# Editing a helical minibinder against a bacterial four-helix bundle

The target is a bacterial four-helix bundle protein, and the sequence used here may be one domain of it.

Target sequence: MRPEVKVLRLKAKVEFEIEEPGKSFENLNVWKRSCRLAVSVYQALGNFPDRSLKDQMTRAVVSIASNIAEGHERNSPKDFIRFLRIAKGSTGELKTQLYIAQAIGYLGKEACDPLAQECREISAMIQGLIRSIPTDKPKASDKTHILQQL

The site is mostly helical. It runs from the target's N-terminal region through the stretch from Trp31 to Tyr42 and on to the stretch from Thr58 to Glu73, mixing nonpolar and charged side chains.

The binder has 73 residues in two helices, and it starts without a reliably modelled position on the target.

Starting binder: DKDELKEIIKILEEVLKEMKELIKAFKKILKKGKNGGSDERFVRVVEKLLEVLEEADEEAEEFMKILIEVLQE

This is the structural model for those sequences.
């Protein structure tokens, strides 16, 4: 009996951390993957001939993880969504830069494809997080404006 | 109940292992960046990410300690 109560309370605590605004466990997983991506990109660019493009790509990849972490530290769902959108934009920026690097011959296809795929997956995870965060966006303002004109 | 708790502990152990690998990788990147002339902004961002990683690792270890204690009851 007591072990069942403890398991239920532990499950609630784990679910609470997942189900809170900001969803700590999902944030941790997508943040962890973005940190891994930063390591992978840094390693792939070790002999990269274009320093300016290399610097842009490394900035873009760390921006993904940095903005997820910054958004998590804010105690506002609207701020978290804003930082998640910035992070998602950085995934697109990095993916474009990866394809440019491949097209100009500075990054091989075998190095580029896994990195680009991870960008797509992290972008999808960020979008899923954004959709799952409740907001106080005024639904009434959108419908009230239309109704007032009718 | 105890089987679900064991599964959660197993998942957390895998996450902790990966986090410790990332911590080592970021420390190596920082050492090279400071010696190899990497962008100052890049180095500062990586230092901040390492700090967050180390805090998350400590929190996850404390959580796992709690789970193990609950399992042993």
């Amino acid at each position: 009996m007591r072990p069942e109560v403890k398991v239920l309370r532990l499950k609630a605590k784990v679910e609470f951390e997942i189900e809170e605004p900001g969803k700590s466990f999902e944030n941790l997983n997508v943040w962890k993957r973005s940190c891994r991506l930063a390591v992978s990109v840094y390693q792939a660019l070790g002999n990269f001939p274009d320093r300016s493009l290399k610097d842009q790509m490394t900035r873009a990849v760390v921006s993904i993880a940095s903005n997820i972490a910054e958004g998590h530290e804010r105690n506002s769902p609207k701020d978290f969504i804003r930082f998640l959108r910035i992070a998602k934009g950085s995934t697109g920026e990095l993916k474009t830069q990866l394809y440019i690097a491949q097209a100009i011959g500075y990054l091989g296809k075998e190095a580029c494809d896994p990195l680009a795929q991870e960008c797509r997956e992290i972008s999808a995870m960020i979008q899923g997080l954004i959709r799952s965060i409740p907001t106080d966006k005024p639904k009434a303002s959108d419908k009230t404006h239309i109704l007032q004109q009718l | 109940d105890k089987d679900e708790l064991k599964e959660i502990i197993k998942i957390l152990e895998e996450v902790l292992k990966e986090m410790k690998e990332l911590i080592k990788a970021f420390k190596k990147i920082l050492k090279k960046g400071k010696n190899g002339g990497s962008d100052e902004r890049f180095v500062r961002v990586v230092e901040k990410l390492l700090e967050v990683l180390e805090e998350a690792d400590e929190e996850a270890e404390e959580f796992m300690k709690i789970l193990i204690e609950v399992l042993q009851e």

All structures and outcomes here come from prediction rather than measurement, so real binding may differ. Each step edits the best binder so far, called the parent sequence, and is compared with it.

## Step 1

With Phe42→His and Lys48→Arg, the binder is predicted to hold the target far more firmly. A defined pose appears, in which binder His42, on helix 2, hydrogen bonds to target Tyr42 and lies against target Arg59 and Val62. Histidine offers a flat ring with polar nitrogens that phenylalanine lacks, which may suit this partly polar patch. Binder Arg48 has no lasting contact, though neither edit is tested alone. Both are carried forward.

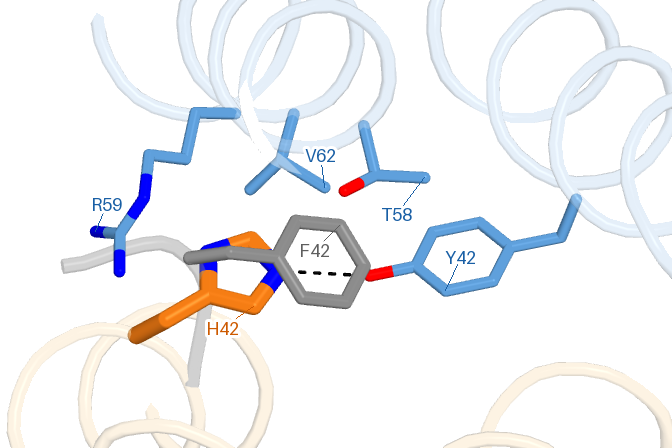
Phe42→His near target Tyr42, Thr58, Arg59 and Val62, with the old side chain gray, the new one orange and target residues blue. Throughout, dashed lines are the polar contacts of just the one model drawn; some don't hold up in repeat predictions, and the text doesn't count them.

## Step 2

Asn35→Glu and Val52→Ala are evaluated together, and the predicted effect on binding is favorable. Binder position 35, on helix 1, stays clear of the target, while position 52 rests on target Trp31 before and after. The contacts leave the gain unexplained, although alanine favors helices and may fit more easily beside the bulky ring. Both edits join the parent sequence.

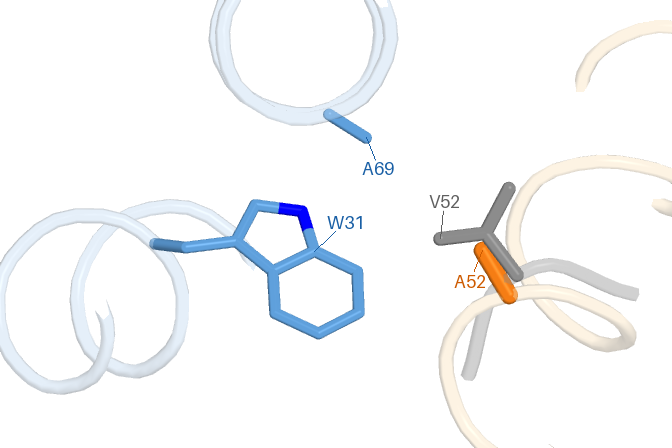
Val52→Ala beside target Trp31 and Ala69.

## Step 3

With Leu22→Phe and Leu49→Val, predicted binding comes out much weaker than for the parent sequence. In the parent, binder Leu22 sits against target Cys35 and Arg36, and binder Leu49 against target Trp31 and Ala65. The variant has no reliable pose. A ring may crowd the first spot, or a shorter side chain may underfill the second. Neither edit is kept.

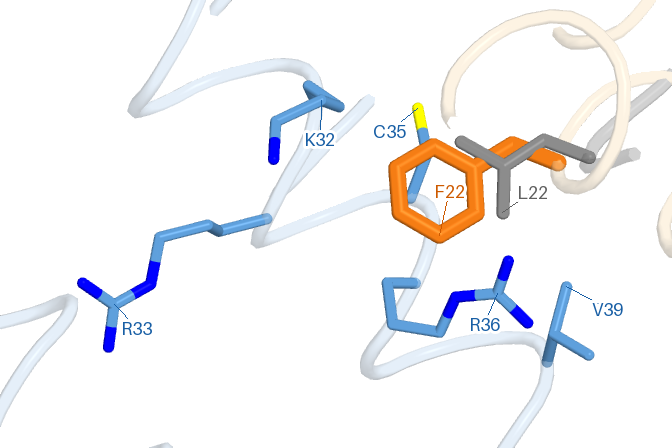
Leu22→Phe laid onto the parent's pose, near target Cys35, Arg36 and Val39.

## Step 4

The variant with Phe26→Ile, Ile29→Trp and Leu67→Ile shows a large loss in predicted affinity. Binder Phe26 had covered target Cys35, Ala38 and Val39, with binder Ile29 on target Val39 and Tyr42 and binder Leu67 on target Val14. The model can no longer place the binder with confidence. Shrinking one helix 1 side chain while enlarging another a turn away plausibly spoils their fit. The parent sequence stands.

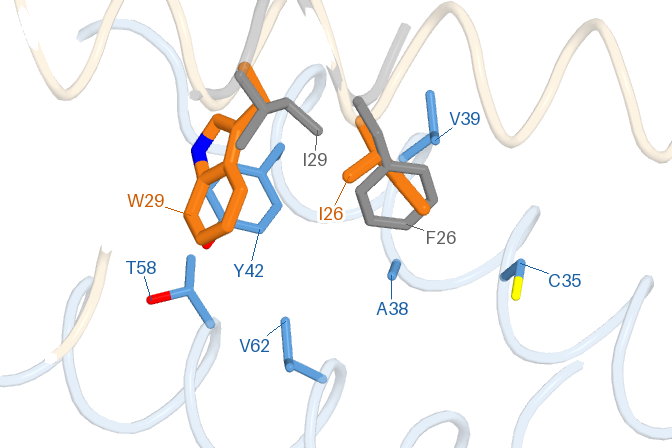
Phe26→Ile and Ile29→Trp laid onto the parent's pose, near target Cys35, Ala38, Val39 and Tyr42.

## Step 5

With Glu21→Phe and Leu49→Val, the binder is expected to grip the target more firmly. Binder position 21 trades a salt bridge with target Arg36 for packing against Arg36 and Val39, where a ring can cover nonpolar surface. Binder Val49 touches target Ser66 in place of Trp31 and Ala65, and binder Val45 gains target Val62. This outweighs losses elsewhere, including the salt bridge from binder Glu18 to target Lys32.

Both edits are kept. Valine is evidently tolerated at position 49 here, which turns suspicion for step 3 toward Phe22.

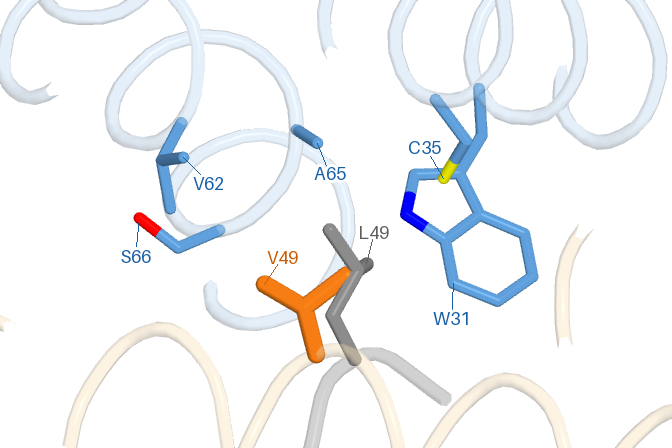
Leu49→Val among target Trp31, Val62, Ala65 and Ser66.

## Step 6

For Leu22→Phe with Ile66→Ala, the computed verdict on binding is strongly unfavorable. No dependable pose remains. Binder Ile66 had no regular target contact, whereas binder Leu22 lay on target Cys35 and Arg36. Crowding by the ring is again a candidate, though trimming Ile66 could also weaken the binder's own fold. The edits are dropped.

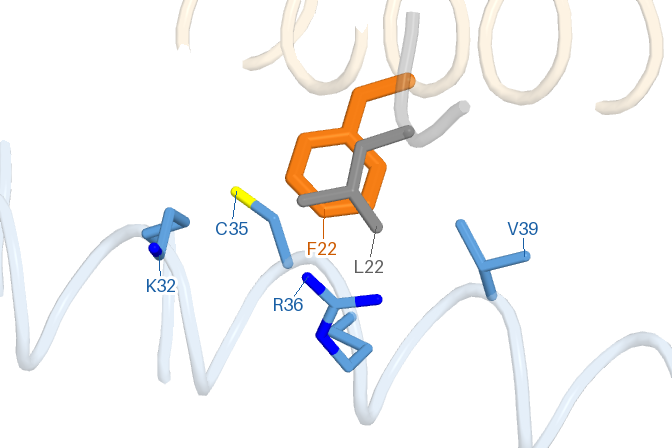
Leu22→Phe near target Lys32, Cys35, Arg36 and Val39.

## Step 7

With Glu59→Lys, Glu62→Asp and Glu69→Ser, modelled binding falls far below that of the parent sequence. The binder's placement becomes uncertain. Of these helix 2 residues, only Glu69 had a steady partner, a salt bridge to target Lys6. Losing it, and making the helix less negative near a lysine- and arginine-rich target segment, may both hurt. None of the edits is retained.

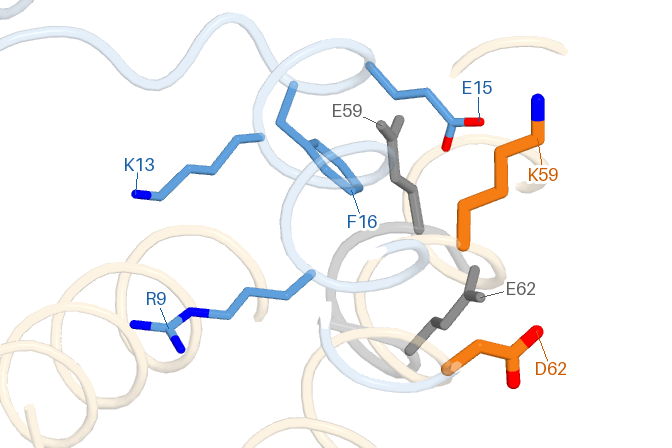
Glu59→Lys and Glu62→Asp near target Arg9, Lys13, Glu15 and Phe16.

## Step 8

The variant carrying Glu18→Gln and Asp39→Arg suffers a large drop in expected affinity. Binder Glu18 had leaned on target Lys32 and formed a salt bridge with target Arg36, while Asp39, in the binder's loop, grazed target Arg59. Glutamine removes one attraction and arginine could turn the other into repulsion, which may be why no clear pose emerges. The parent sequence is unchanged.

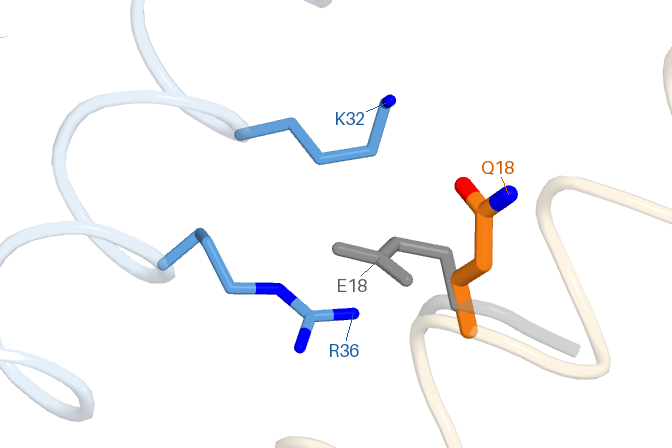
Glu18→Gln laid onto the parent's pose, beside target Lys32 and Arg36.

## Step 9

With Glu18→Asp and Ile29→Val, the binder is predicted to hold on far less firmly. Each edit preserves the chemistry but removes one carbon, and the pose is no longer trustworthy. Binder Asp18 may fall short of target Arg36, and binder Val29 may underfill the space by target Val39 and Tyr42. Reach could matter as well as residue type. Both edits are discarded.

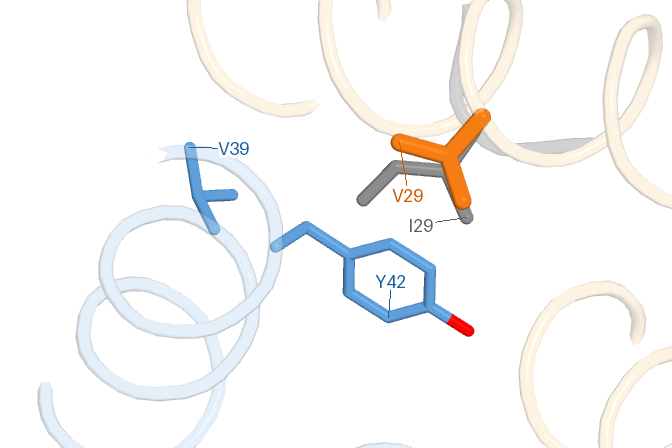
Ile29→Val laid onto the parent's pose, beside target Val39 and Tyr42.

## Step 10

Leu53→Gln and Ile66→Leu are assessed as a pair, and the prediction for binding is very unfavorable. The model finds no convincing pose. Binder Leu53 had nestled against target Trp31 and Cys35, where a polar amide would probably be a poor substitute. Binder position 66 had no steady target contact to lose. The parent sequence stays.

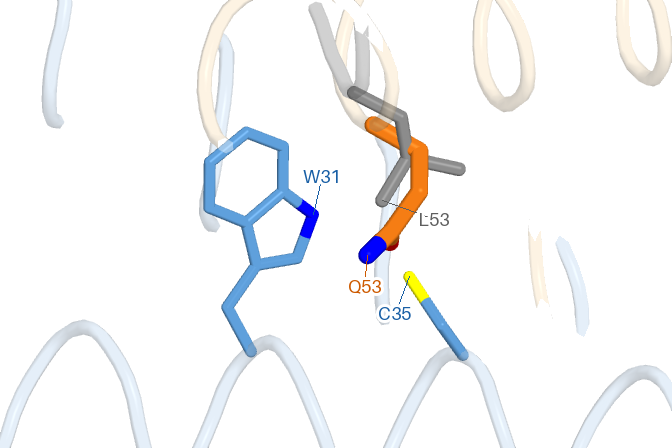
Leu53→Gln beside target Trp31 and Cys35.

## Step 11

With Leu22→Phe and Phe63→Glu, computed binding is much weaker than for the parent sequence. Binder Phe22 keeps target Cys35 and Arg36 and adds Lys32, but binder Phe21 loses target Arg36, and binder Phe26 and Ile29 lose target Val39. The larger ring may be levering its neighbors away.

Binder position 63 also leaves target Lys13 and Val14 for Leu10. New salt bridges, from binder Glu18 to target Lys32 and binder Asp39 to target Arg59, do not compensate. The edits are set aside.

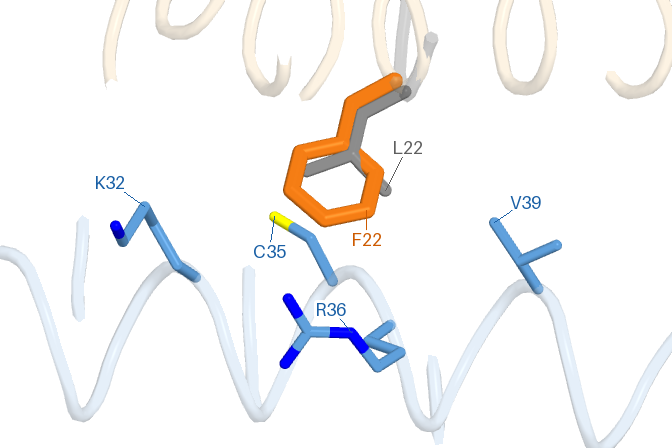
Leu22→Phe against target Lys32, Cys35 and Arg36, with Val39 nearby.

## Step 12

The variant combining Glu18→Ile, Glu59→Arg and Leu67→Gly shows a steep fall in predicted affinity. It has no settled pose. Binder Ile18 cannot form the salt bridge to target Arg36, and Arg59 reverses a binder charge that had no steady partner. Binder Gly67 removes the side chain that met target Leu10 and may loosen helix 2. Any of these could contribute, and none is kept.

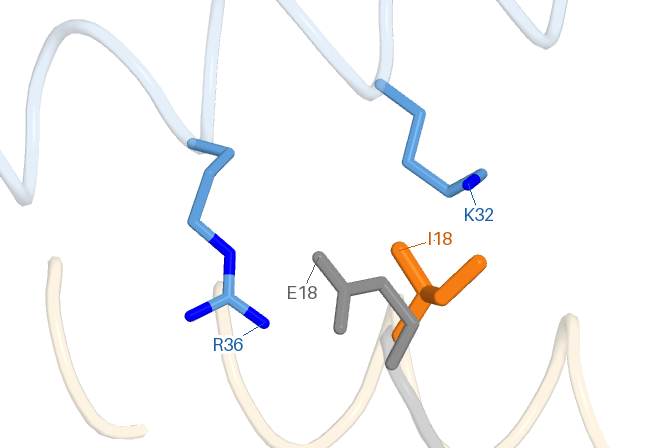
Glu18→Ile laid onto the parent's pose, beside target Lys32 and Arg36.

## Step 13

With Glu18→Gly and Ile29→Arg, the modelled hold on the target is far looser. The binder takes a different pose. Its Gly18 only brushes target Val39 and Tyr42, while its Arg29 lies on target Val62 and hydrogen bonds to target Ser63. Removing both the salt bridge to target Arg36 and the nonpolar contact with target Val39 and Tyr42 probably unseats helix 1. The parent sequence remains.

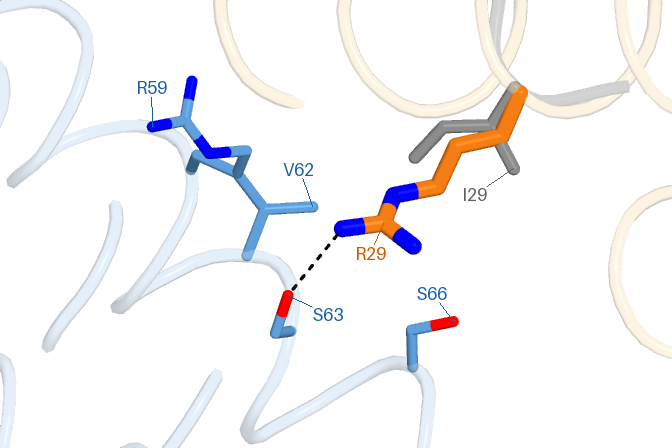
Ile29→Arg with the old binder laid onto the new pose, near target Arg59, Val62, Ser63 and Ser66.

## Step 14

For Leu53→Phe, Glu59→Asp and Glu62→Gln, the expected effect on binding is strongly unfavorable. The binder cannot be positioned reliably. Only Leu53 had steady contacts, with target Trp31 and Cys35, and phenylalanine may be too broad for that space despite being nonpolar. The other edits could affect helix stability or charge. All are rejected.

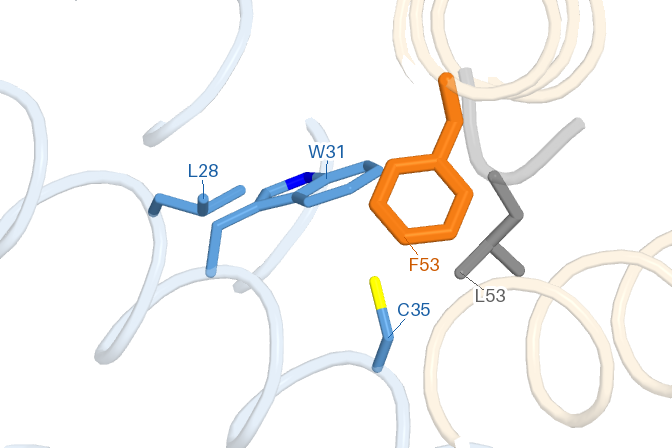
Leu53→Phe near target Leu28, Trp31 and Cys35.

## Step 15

With Ala25→Met, Leu53→Phe and Phe63→Val, predicted binding ends up far weaker than for the parent sequence. The pose is again unresolved. The edits add bulk where binder Ala25 met target Val39 and binder Leu53 met target Trp31 and Cys35, and remove the ring that touched target Lys13 and Val14. Crowding and lost packing are both plausible. Nothing is carried forward.

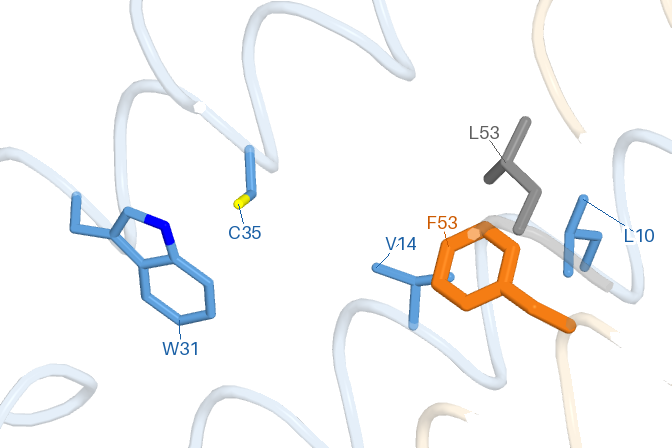
Leu53→Phe near target Leu10, Val14, Trp31 and Cys35.

## Step 16

The variant with Ile29→Met and Phe63→Glu loses predicted affinity. Binder Met29 preserves the contacts with target Val39 and Tyr42. Binder Glu63 gives up packing on target Lys13 and Val14 for a touch on Leu10 and a salt bridge to Lys13. Binder Ile8 and His42 gain target Val14 and Thr58, respectively, but the missing ring, or methionine's flexibility, may cost more. The parent sequence is retained.

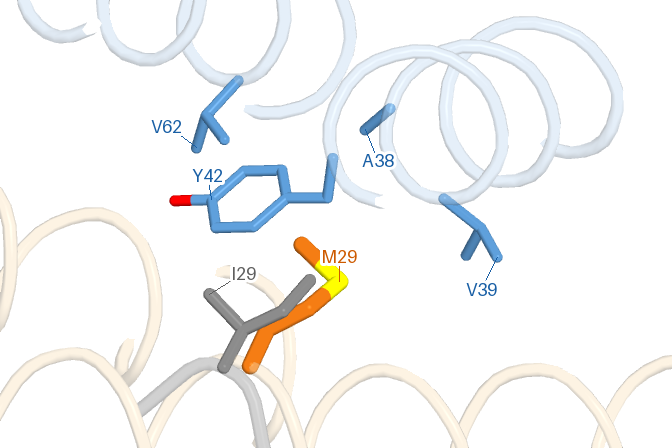
Ile29→Met near target Ala38, Val39, Tyr42 and Val62.

## Step 17

With Val45→Asp, Ala56→Tyr and Val70→Ala, the binder is predicted to hold the target more tightly. The pose shifts. Binder Asp45 hydrogen bonds to target Ser66, where valine had touched Val62. Binder Ala56 had rested on target Trp31, whereas Tyr56 packs against target Phe16 and Lys32 and hydrogen bonds to Lys32 and the Phe16 backbone. Its ring and hydroxyl both seem useful. Binder position 70 stays marginal, grazing target Leu8 instead of Val7.

Binder Asp1 and Glu4 also gain salt bridges to target Arg2 and Arg9, while binder Ile29 loses target Val39. The credit cannot be divided, and all three edits enter the parent sequence.

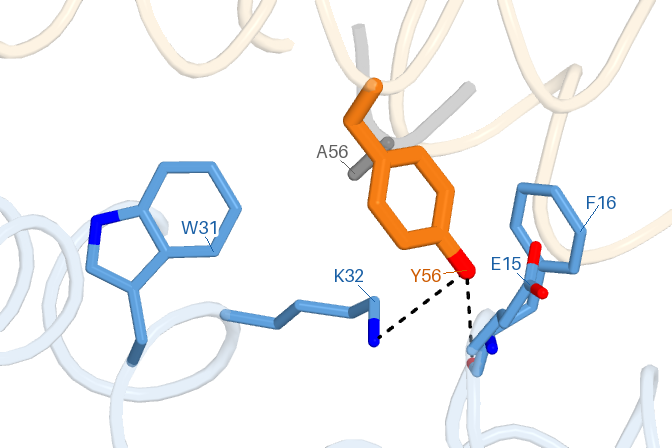
Ala56→Tyr among target Glu15, Phe16, Trp31 and Lys32.

## Step 18

Leu5→Ile and Phe63→Glu are evaluated together, and the predicted effect on binding is unfavorable. In the parent, binder Phe63 sits among target Leu8, Lys11, Ala12 and Phe16, a largely nonpolar patch that probably suits a ring better than a carboxylate. Glu63 merely skims target Lys13, and binder position 5 loses target Val5. The pose moves, bringing binder Ile8 and Ile11 onto target Val14 but breaking the salt bridges to target Arg2 and Arg9. Neither edit is adopted.

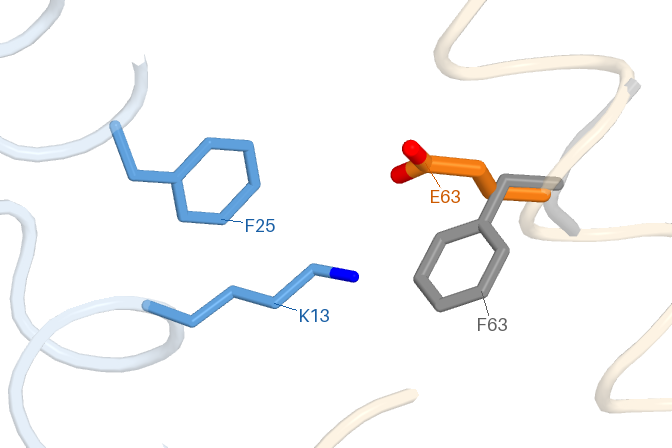
Phe63→Glu with the old binder laid onto the new pose, near target Lys13 and Phe25.

## Step 19

With Ile8→Leu and Glu73→Gln, computed binding is about equal to that of the parent sequence. Either side chain at binder position 8 lies against target Arg9, and the binder's last residue stays free of the target. Binder Tyr56 stops packing on target Lys32, with no evident cost. The parent sequence is kept.

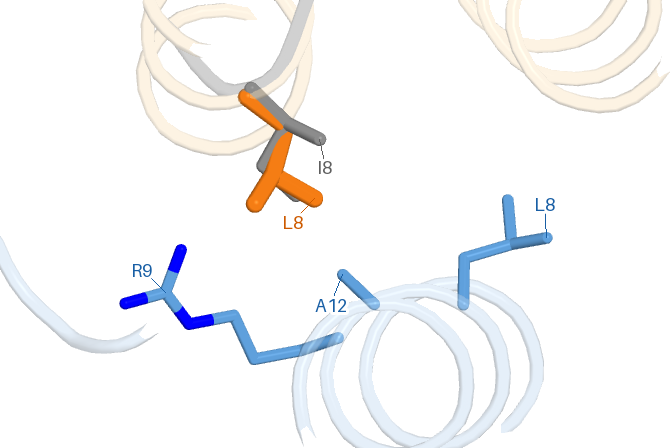
Ile8→Leu near target Leu8, Arg9 and Ala12.

## The resulting binder

The best design is the one from step 17, carrying Glu21→Phe, Asn35→Glu, Phe42→His, Val45→Asp, Lys48→Arg, Leu49→Val, Val52→Ala, Ala56→Tyr and Val70→Ala. It is predicted to bind far better than the starting design, with a confidently modelled interface.

Final binder: DKDELKEIIKILEEVLKEMKFLIKAFKKILKKGKEGGSDERHVRDVERVLEALEEYDEEAEEFMKILIEALQE

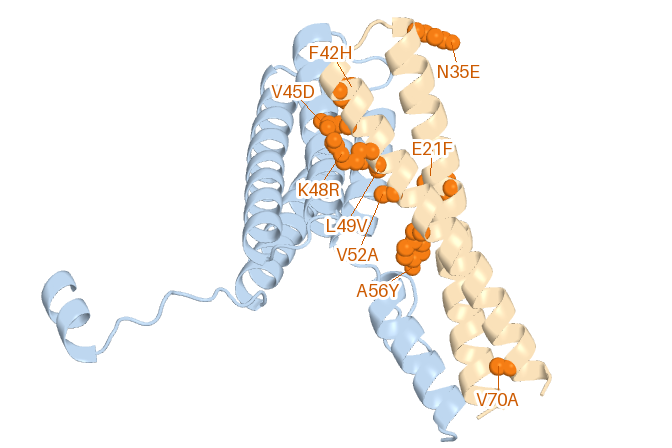
The final complex, with the target pale blue, the binder pale orange and side chains that differ from the start as orange spheres.

## What the predictions favor

Because edits came in groups, the preferences at single positions are inferences.

On binder helix 1, the predictions favor a closely fitted nonpolar face over target Cys35 to Tyr42: Phe21, Leu22, a small Ala25, Phe26 and Ile29. Beside it, binder Glu18 supplies an acid long enough to reach target Arg36.

On helix 2, they favor small Ala52 and medium-sized Leu53 against target Trp31, with binder Val49 on target Ala65 and Ser66. Aromatic binder residues Tyr56 and Phe63 cover target Phe16 and its surroundings. Polar side chains suit the remainder: binder His42 hydrogen bonds to target Tyr42, and binder Asp45 and Arg48 to target Ser66, with Arg48 also pairing with target Glu70. Binder Asp1, Glu4 and Asp39 meet target Arg2, Arg9 and Arg59, respectively.

The predictions argue against phenylalanine at binder positions 22 and 53, a polar residue at 53, replacing Glu18 or Ile29, and giving up the ring at 63. Every variant with a positive charge introduced at binder position 39 or 59 also fares poorly. Extra salt bridges do not appear to make up for disturbed nonpolar packing on this target.